# Changing a minibinder against a RelE/ParE family toxin

The target, a type II toxin-antitoxin system RelE/ParE family toxin from Verrucomicrobiota: MGGSPGPRSSTRMSWLLLVRPRVEQDLAEARDWYEAQVPGLGGDFLDEVAKVMELLATDPGRPPFYYRGFRRVLLRRFPYKVFYRVEGERVIVFRVLHGRRDHPRWLHGSHPHV

The starting 81-residue minibinder: QSLSLFDIIQEKAEEVAEAYKKFENGGDPDNTDKFDKAVKSSIKKLEKARSSESSSIARVFLKLLIRYLRDILPEIERKEQ

Structure prediction before any mutation:
């Protein structure tokens, strides 16, 4: 958080983290795929997602702006991206996608194609 | 299809965000007191749910929602004064 608003500069600020309904499916599909590769790897994937979500709830300001107000952040150990917006005191996560599926089509407001 | 715990957590988070917006826009002192009590009650229920939850991603979202609720309590209590 850059700058220091007067009375709202308390010692800690949290953003309310909201996720769009599709995110649960995104996570489940990735988790299941990794678990099928190596037992336990699906859990490792979810742990990395959890770390990113915690970072977004405490410091969602990050470059670069990706497309039409969406921002993105990469997982450290997995080639996945978390796409989100910041709207006031809210962080809204829209998708968690494999890097090769970084298609802008889902960002146009229509349903993604398979 | 049945709501998952993840969906329930998300719905609670959106409910709290909406209630907080109404609180910020000014309000009836009775509504401020009811919101304060609801937030405190929700924290207790969510902490209990978190301690028994086996899903790591659900626990993270519960933790983050609890943290948010704890961060807004001082603002509610100041406006009660």
């Amino acid at each position: 958080m850059g700058g220091s608003p007067g009375p709202r500069s308390s010692t800690r600020m949290s953003w309310l983290l909201l996720v769009r309904p599709r995110v649960e499916q995104d996570l489940a599909e990735a988790r299941d795929w990794y678990e099928a590769q190596v037992p336990g790897l699906g859990g490792d994937f979810l742990d990395e997602v959890a770390k990113v979500m915690e970072l977004l709830a405490t410091d969602p300001g990050r470059p670069p702006f990706y497309y039409r107000g969406f921002r993105r952040v990469l997982l450290r150990r997995f080639p996945y991206k978390v796409f989100y917006r910041v709207e006031g005191e809210r962080v809204i996560v829209f998708r968690v996608l494999h890097g090769r599926r970084d298609h802008p089509r889902w960002l146009h407001g229509s349903h993604p194609h398979v | 299809q049945s709501l998952s715990l993840f969906d329930i957590i998300q719905e609670k988070a959106e409910e709290v965000a909406e209630a907080y917006k109404k609180f910020e826009n000014g309000g009836d002192p009775d509504n401020t007191d009811k919101f304060d009590k609801a937030v405190k009650s929700s924290i207790k229920k969510l902490e209990k749910a978190r301690s028994s939850e086996s899903s790591s991603i659900a626990r993270v979202f519960l933790k983050l929602l609890i943290r948010y609720l704890r961060d807004i309590l001082p603002e509610i209590e100041r406006k009660e004064q």

The site combined a target strand (Leu16 to Val19), the preceding loop (Ser14, Trp15) and a helix bearing Ala50, Met53 and Glu54. Binder helix 1 met the strand through Phe6 and Gln10. From binder helix 3, Phe61 spanned strand and helix, Leu64 lay on the helix, and Tyr68 reached the loop.

Every structure and outcome here was computed, with nothing measured in an assay. Each round began from the best design so far, the parent sequence.

## Round 1: F61H

F61H raised predicted affinity and was kept. In helix 3, histidine preserved phenylalanine's packing against target Leu17, Val19 and Met53 and added a hydrogen bond to the Leu17 backbone. A ring with polar nitrogens probably suited this spot, where greasy side chains surrounded an available backbone group.

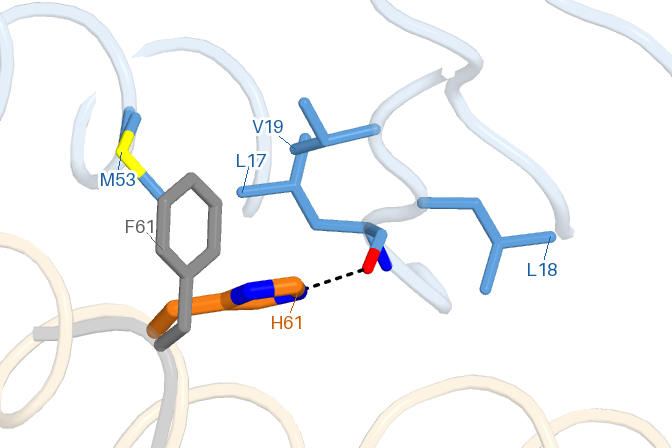
F61H beside target Leu17, Val19 and Met53, with the old side chain gray, the new one orange and target residues blue. Only one of the repeated predictions is pictured each time, with dashes for its possible hydrogen bonds; the description keeps to bonds found in a majority of the models.

## Round 2: E18M, K21H, L64F, D71H

Together, E18M, K21H, L64F and D71H ranked far worse, and the binder could not be placed reliably. In the parent sequence, Glu18 paired with target Arg90, Leu64 fitted against the target helix, and Asp71 hydrogen-bonded to target Ser14, while Lys21 was peripheral. Lost polar bonds or crowding by phenylalanine could have been responsible.

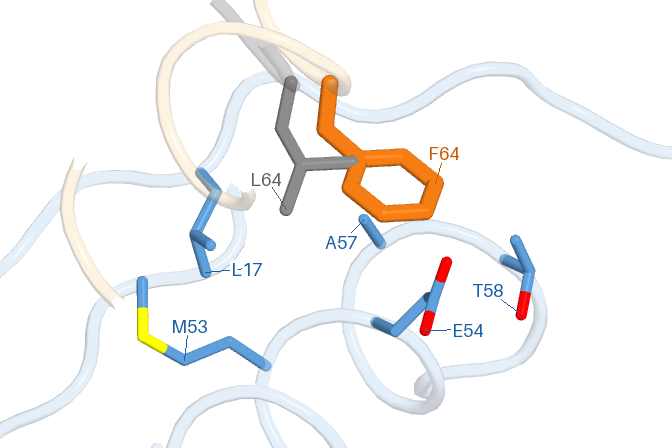
L64F near target Met53, Glu54 and Ala57.

## Round 3: Y68F

Y68F left predicted affinity about level and was not kept. Without its hydroxyl, the ring still lay against target Trp15 and Leu16, exchanging Ser14 for Glu89. The hydroxyl seemed dispensable at this stage.

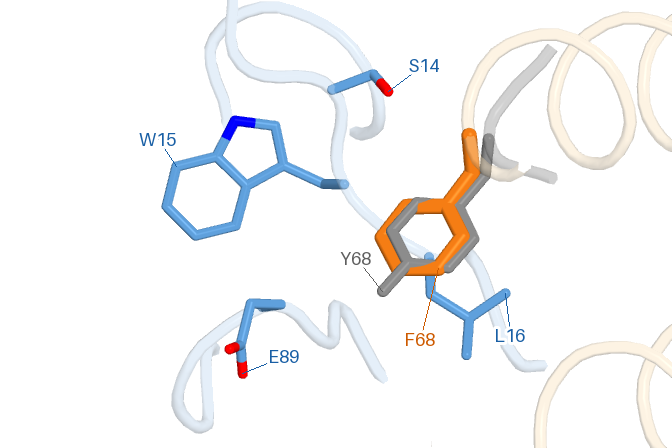
Y68F among target Ser14, Trp15, Leu16 and Glu89.

## Round 4: R67E

With R67E the design ranked about the same, so arginine stayed. From helix 3 it had only grazed target Ser14, Ala57 and Thr58, and glutamate found no lasting partner. Such a marginal position could apparently tolerate either charge.

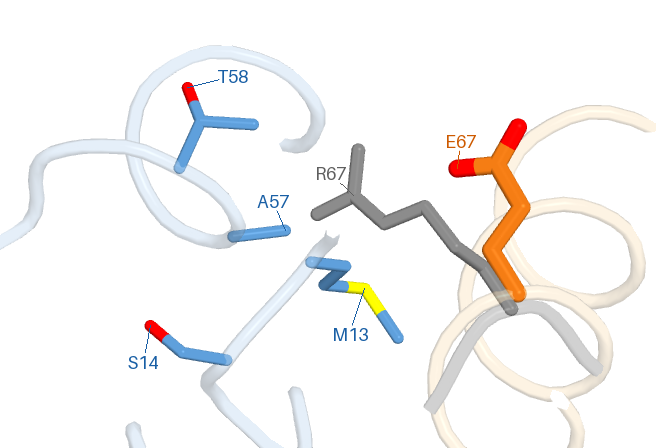
R67E with target Ser14, Ala57 and Thr58.

## Round 5: A13I

A13I made little difference to the ranking and was dropped. The larger helix 1 side chain reached target Leu16 more fully, but binder Gln10 lost its hydrogen bond to the target Val19 backbone. Gains and losses may have cancelled.

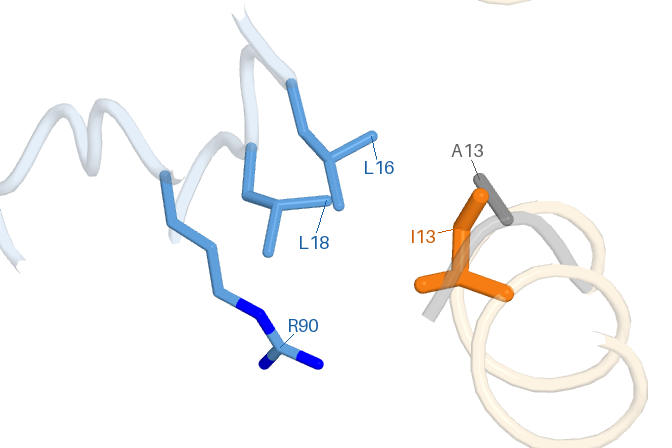
A13I near target Leu16 and Leu18.

## Round 6: D30K, Y68K

Predicted affinity fell sharply with D30K and Y68K. Binder Lys68 hydrogen-bonded to the target Ser14 backbone but gave up tyrosine's packing against target Trp15 and Leu16. That loss may have mattered, though binder position 30, off the interface in helix 2, could have acted indirectly.

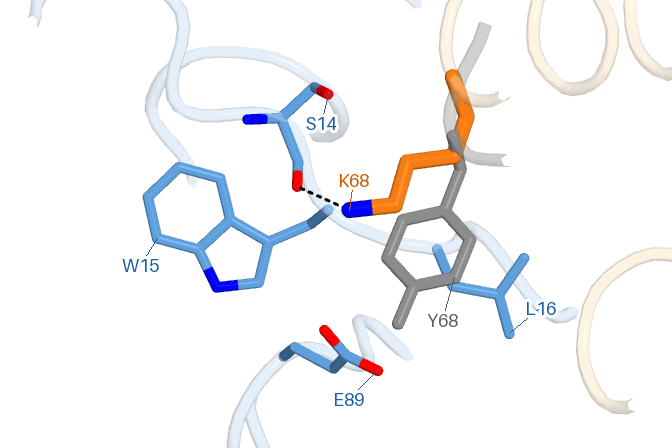
Y68K beside target Ser14, Trp15 and Leu16.

## Round 7: F6R, A13Y

The pair F6R and A13Y ranked far worse, yielding no trustworthy complex. Binder Phe6 had covered target Val19, and Ala13 had just reached target Leu16. Either a charge on that hydrophobic strand or a bulky ring in alanine's place could have dislodged helix 1.

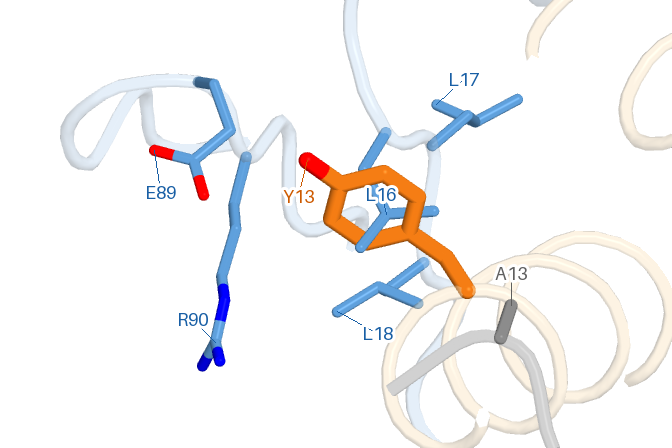
A13Y laid onto the parent sequence's pose, near target Leu16 and Leu18.

## Round 8: L3Y, Q10K, L64R, R67K

Combining L3Y, Q10K, L64R and R67K lowered predicted affinity steeply and left the binding mode uncertain. Binder Leu3 and Arg67 had offered little contact. Likelier causes were losing Gln10's bond to the target Val19 backbone, or putting a charge where Leu64 had met target Met53.

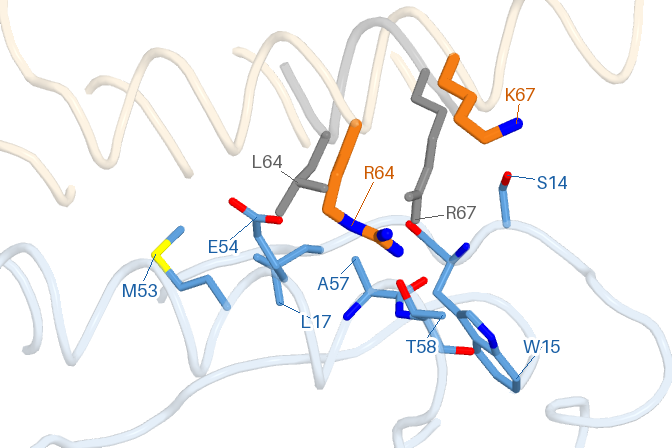
L64R and R67K overlaid on the earlier pose, with target Met53, Glu54 and Ala57.

## Round 9: S56D, K63G

S56D with K63G ranked worse. Binder Lys63's salt bridge to target Glu54 disappeared, and glycine tends to destabilize helices. Binder Asp56 made no stable contact and may have been repelled by target Asp47. Either change could explain the fall.

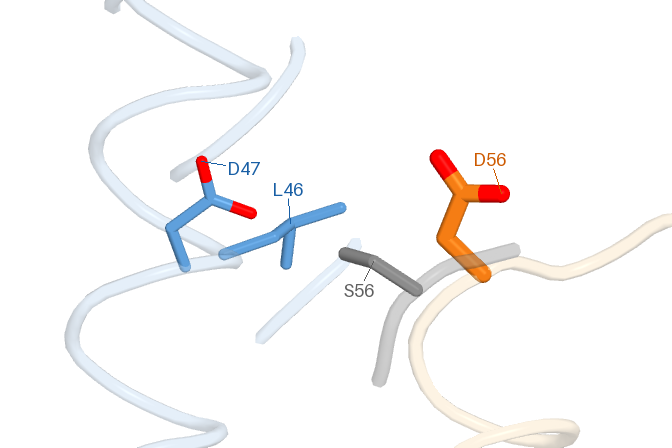
S56D near target Leu46 and Asp47.

## Round 10: E18Q, K63A

A large fall in predicted affinity followed E18Q and K63A, with no dependable pose. The changes removed the charges that had paired with target Arg90 and Glu54, respectively. Those salt bridges may have helped orient the binder, but neither was tested alone.

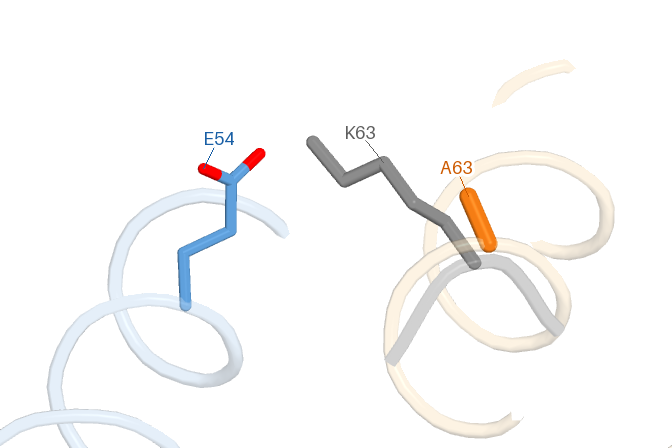
K63A superimposed on the earlier pose, beside target Glu54.

## Round 11: I57L, L65N

I57L and L65N ranked better, and both entered the parent sequence. Binder Leu57 touched target Val49, Ala50 and Met53, as isoleucine had. Binder Asn65 settled against target Leu16 and Leu17, which leucine had only brushed, and hydrogen-bonded to the Leu17 backbone.

That bond was a plausible source of the gain, though not isolated. The pose also shifted: binder Phe6 gained target Leu18, Arg20 and Pro21, while binder Gln10 lost its backbone bond.

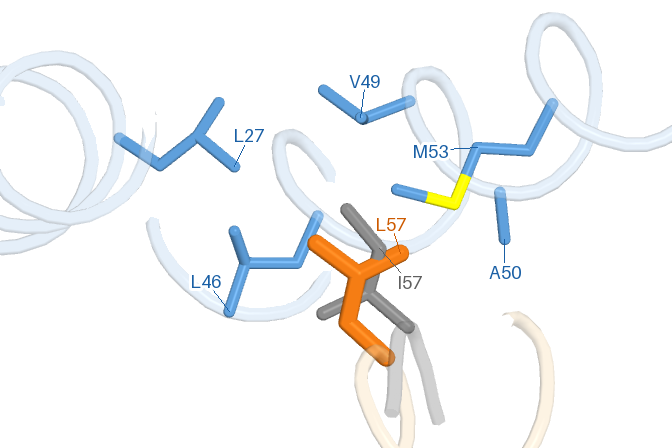
I57L with target Val49, Ala50 and Met53.

## Round 12: F6L, A13K

F6L plus A13K ranked far worse, and no convincing complex emerged. Binder Phe6 had spanned target Leu18 through Pro21, and Ala13 had rested on target Leu16. Leucine offers less surface than phenylalanine, while lysine probably fitted poorly against the nonpolar strand.

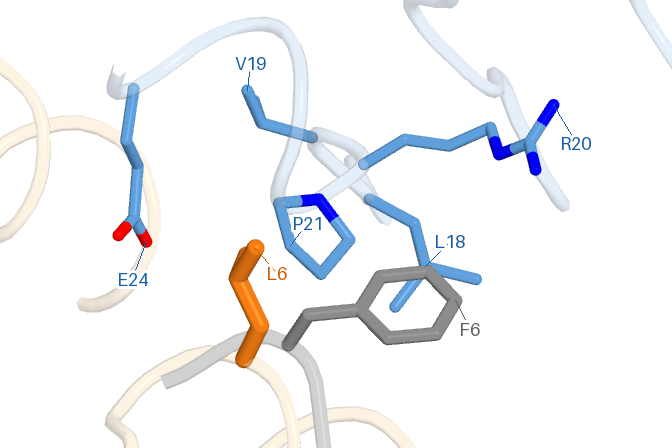
F6L placed on the earlier pose, near target Leu18 through Pro21.

## Round 13: K21M

K21M alone cut predicted affinity sharply. Neither side chain at this helix 1 position touched the target consistently. Binder Phe6 moved from target Leu18, Arg20 and Pro21 toward target Glu24, but the contacts did not explain so large a fall.

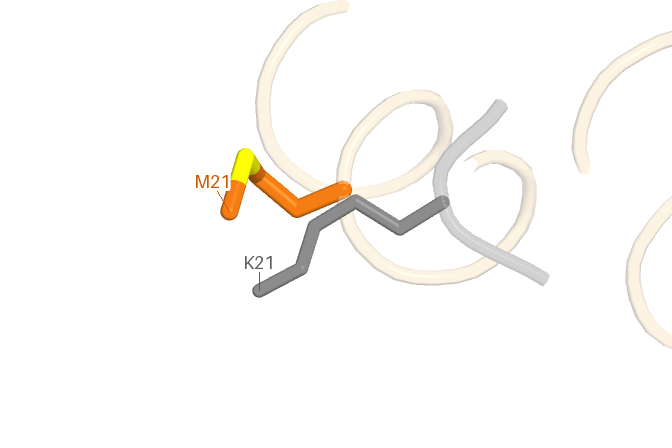
K21M, with no target residue close enough to draw.

## Round 14: F6H, E14K, E24Y, Y68W

The design carrying F6H, E14K, E24Y and Y68W ranked far worse. In a shifted pose, binder His6 left the strand for target Glu24, and binder Tyr24 traded a salt bridge with target Arg8 for contact with Pro7. Binder Lys14 found no partner, while Trp68 retained tyrosine's contacts, suggesting that the trouble lay in helix 1.

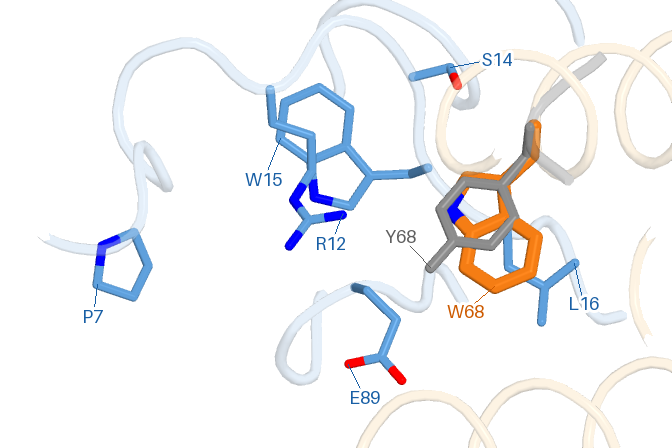
Y68W beside target Ser14, Trp15 and Leu16.

## Round 15: F6L, H61Q

Predicted affinity dropped a long way with F6L and H61Q. Binder Leu6 held only target Leu18 and Pro21. Binder Gln61 kept target Val19 but lost Met53 and Leu17, including the backbone bond. In this pairing, a flexible amide did not reproduce histidine's contacts.

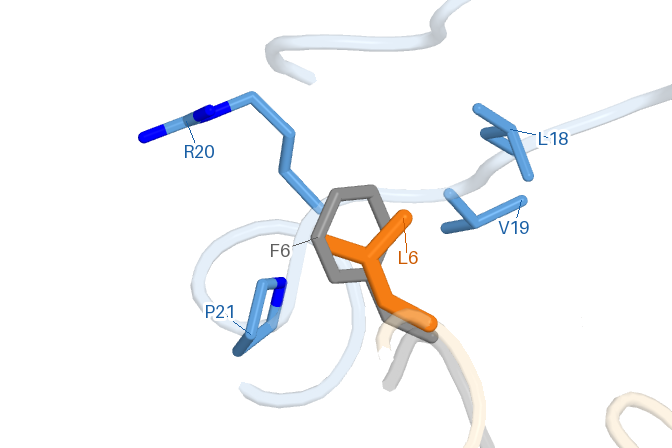
F6L with target Leu18, Val19, Arg20 and Pro21.

## Round 16: N65S

N65S ranked worse. Serine lost both the packing against target Leu16 and Leu17 and the backbone hydrogen bond. It was probably too short, suggesting that this position needed reach as well as polarity.

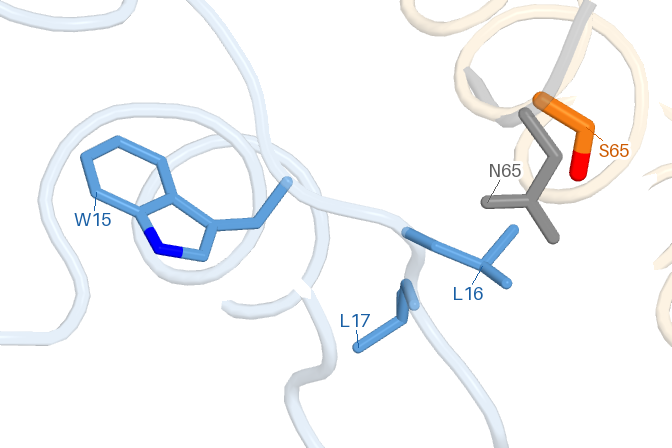
N65S near target Trp15, Leu16 and Leu17.

## Round 17: S56K, D71E

Predicted affinity rose with S56K and D71E, and both were carried forward. Binder Lys56 formed a salt bridge with target Asp47, where serine had lacked a partner. Further along helix 3, the longer Glu71 kept the bond to target Ser14, leaned on Met13 and hydrogen-bonded to the backbone of both. Either change could have helped.

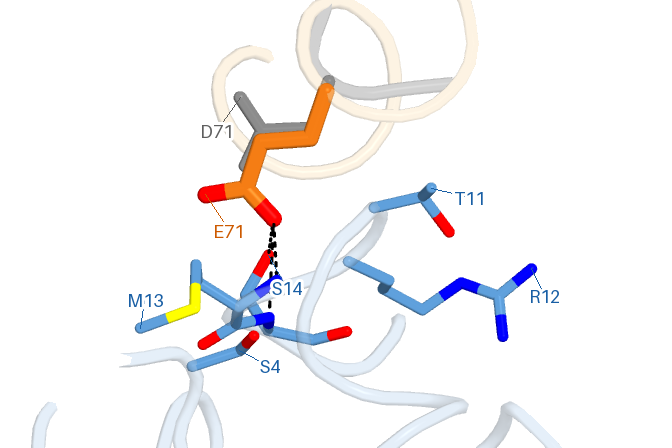
D71E beside target Arg12, Met13 and Ser14.

## Round 18: Q10N, D33K, Y68K, I72Y

The set Q10N, D33K, Y68K and I72Y ranked better and was kept. Binder Asn10 lay against target Leu18 and restored the bond to the Val19 backbone. Binder Lys33 stayed off the interface, and Tyr72 only skimmed it.

Binder Lys68 lost tyrosine's bond to target Glu89 and sat near the like-charged target Arg12, but bonded to the target Ser14 backbone. Unlike in round 6, it also packed against target Trp15 and Leu16, so its fit apparently depended on context. No single change could be credited.

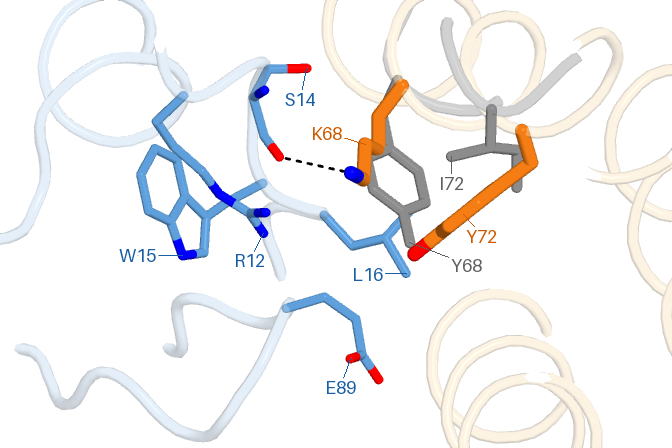
Y68K and I72Y with target Arg12, Ser14, Trp15, Leu16 and Glu89.

## The final design

The round 18 design was the best overall and ranked far better than the start: QSLSLFDIINEKAEEVAEAYKKFENGGDPDNTKKFDKAVKSSIKKLEKARSSESSKLARVHLKLNIRKLREYLPEIERKEQ

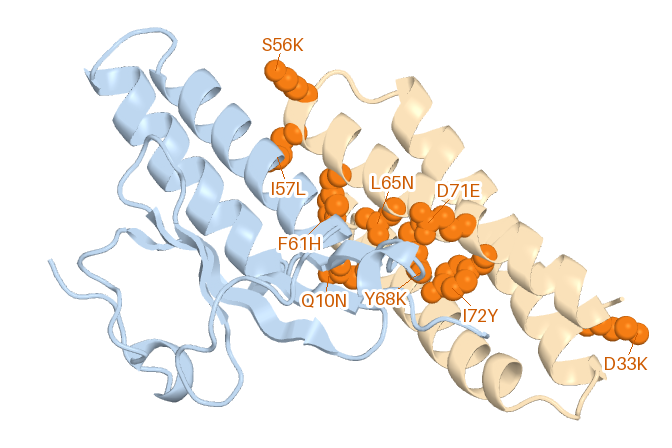
The final complex, with the target pale blue, the binder pale orange and side chains that differ from the start as orange spheres.

## What this target wants from a binder

The predictions favored hydrogen bonds to the target strand's backbone, surrounded by nonpolar packing. Binder His61 and Asn65 bonded to target Leu17 and had the clearest support, from single changes. Binder Asn10 bonded to target Val19, though it arrived in a group.

The best design also placed nonpolar Leu57, Val60 and Leu64 on the target helix, a positive Lys56 opposite target Asp47, and a long, polar Glu71 at the target loop. Binder position 68 accepted a ring or, in one context, lysine, in each case covering target Trp15 and Leu16.

The predictions argued against shortening binder Asn65 and, for unclear reasons, against K21M. Every variant that replaced binder Phe6, Glu18, Lys63 or Leu64, or put tyrosine or lysine at position 13, also ranked lower, although those changes always came with others.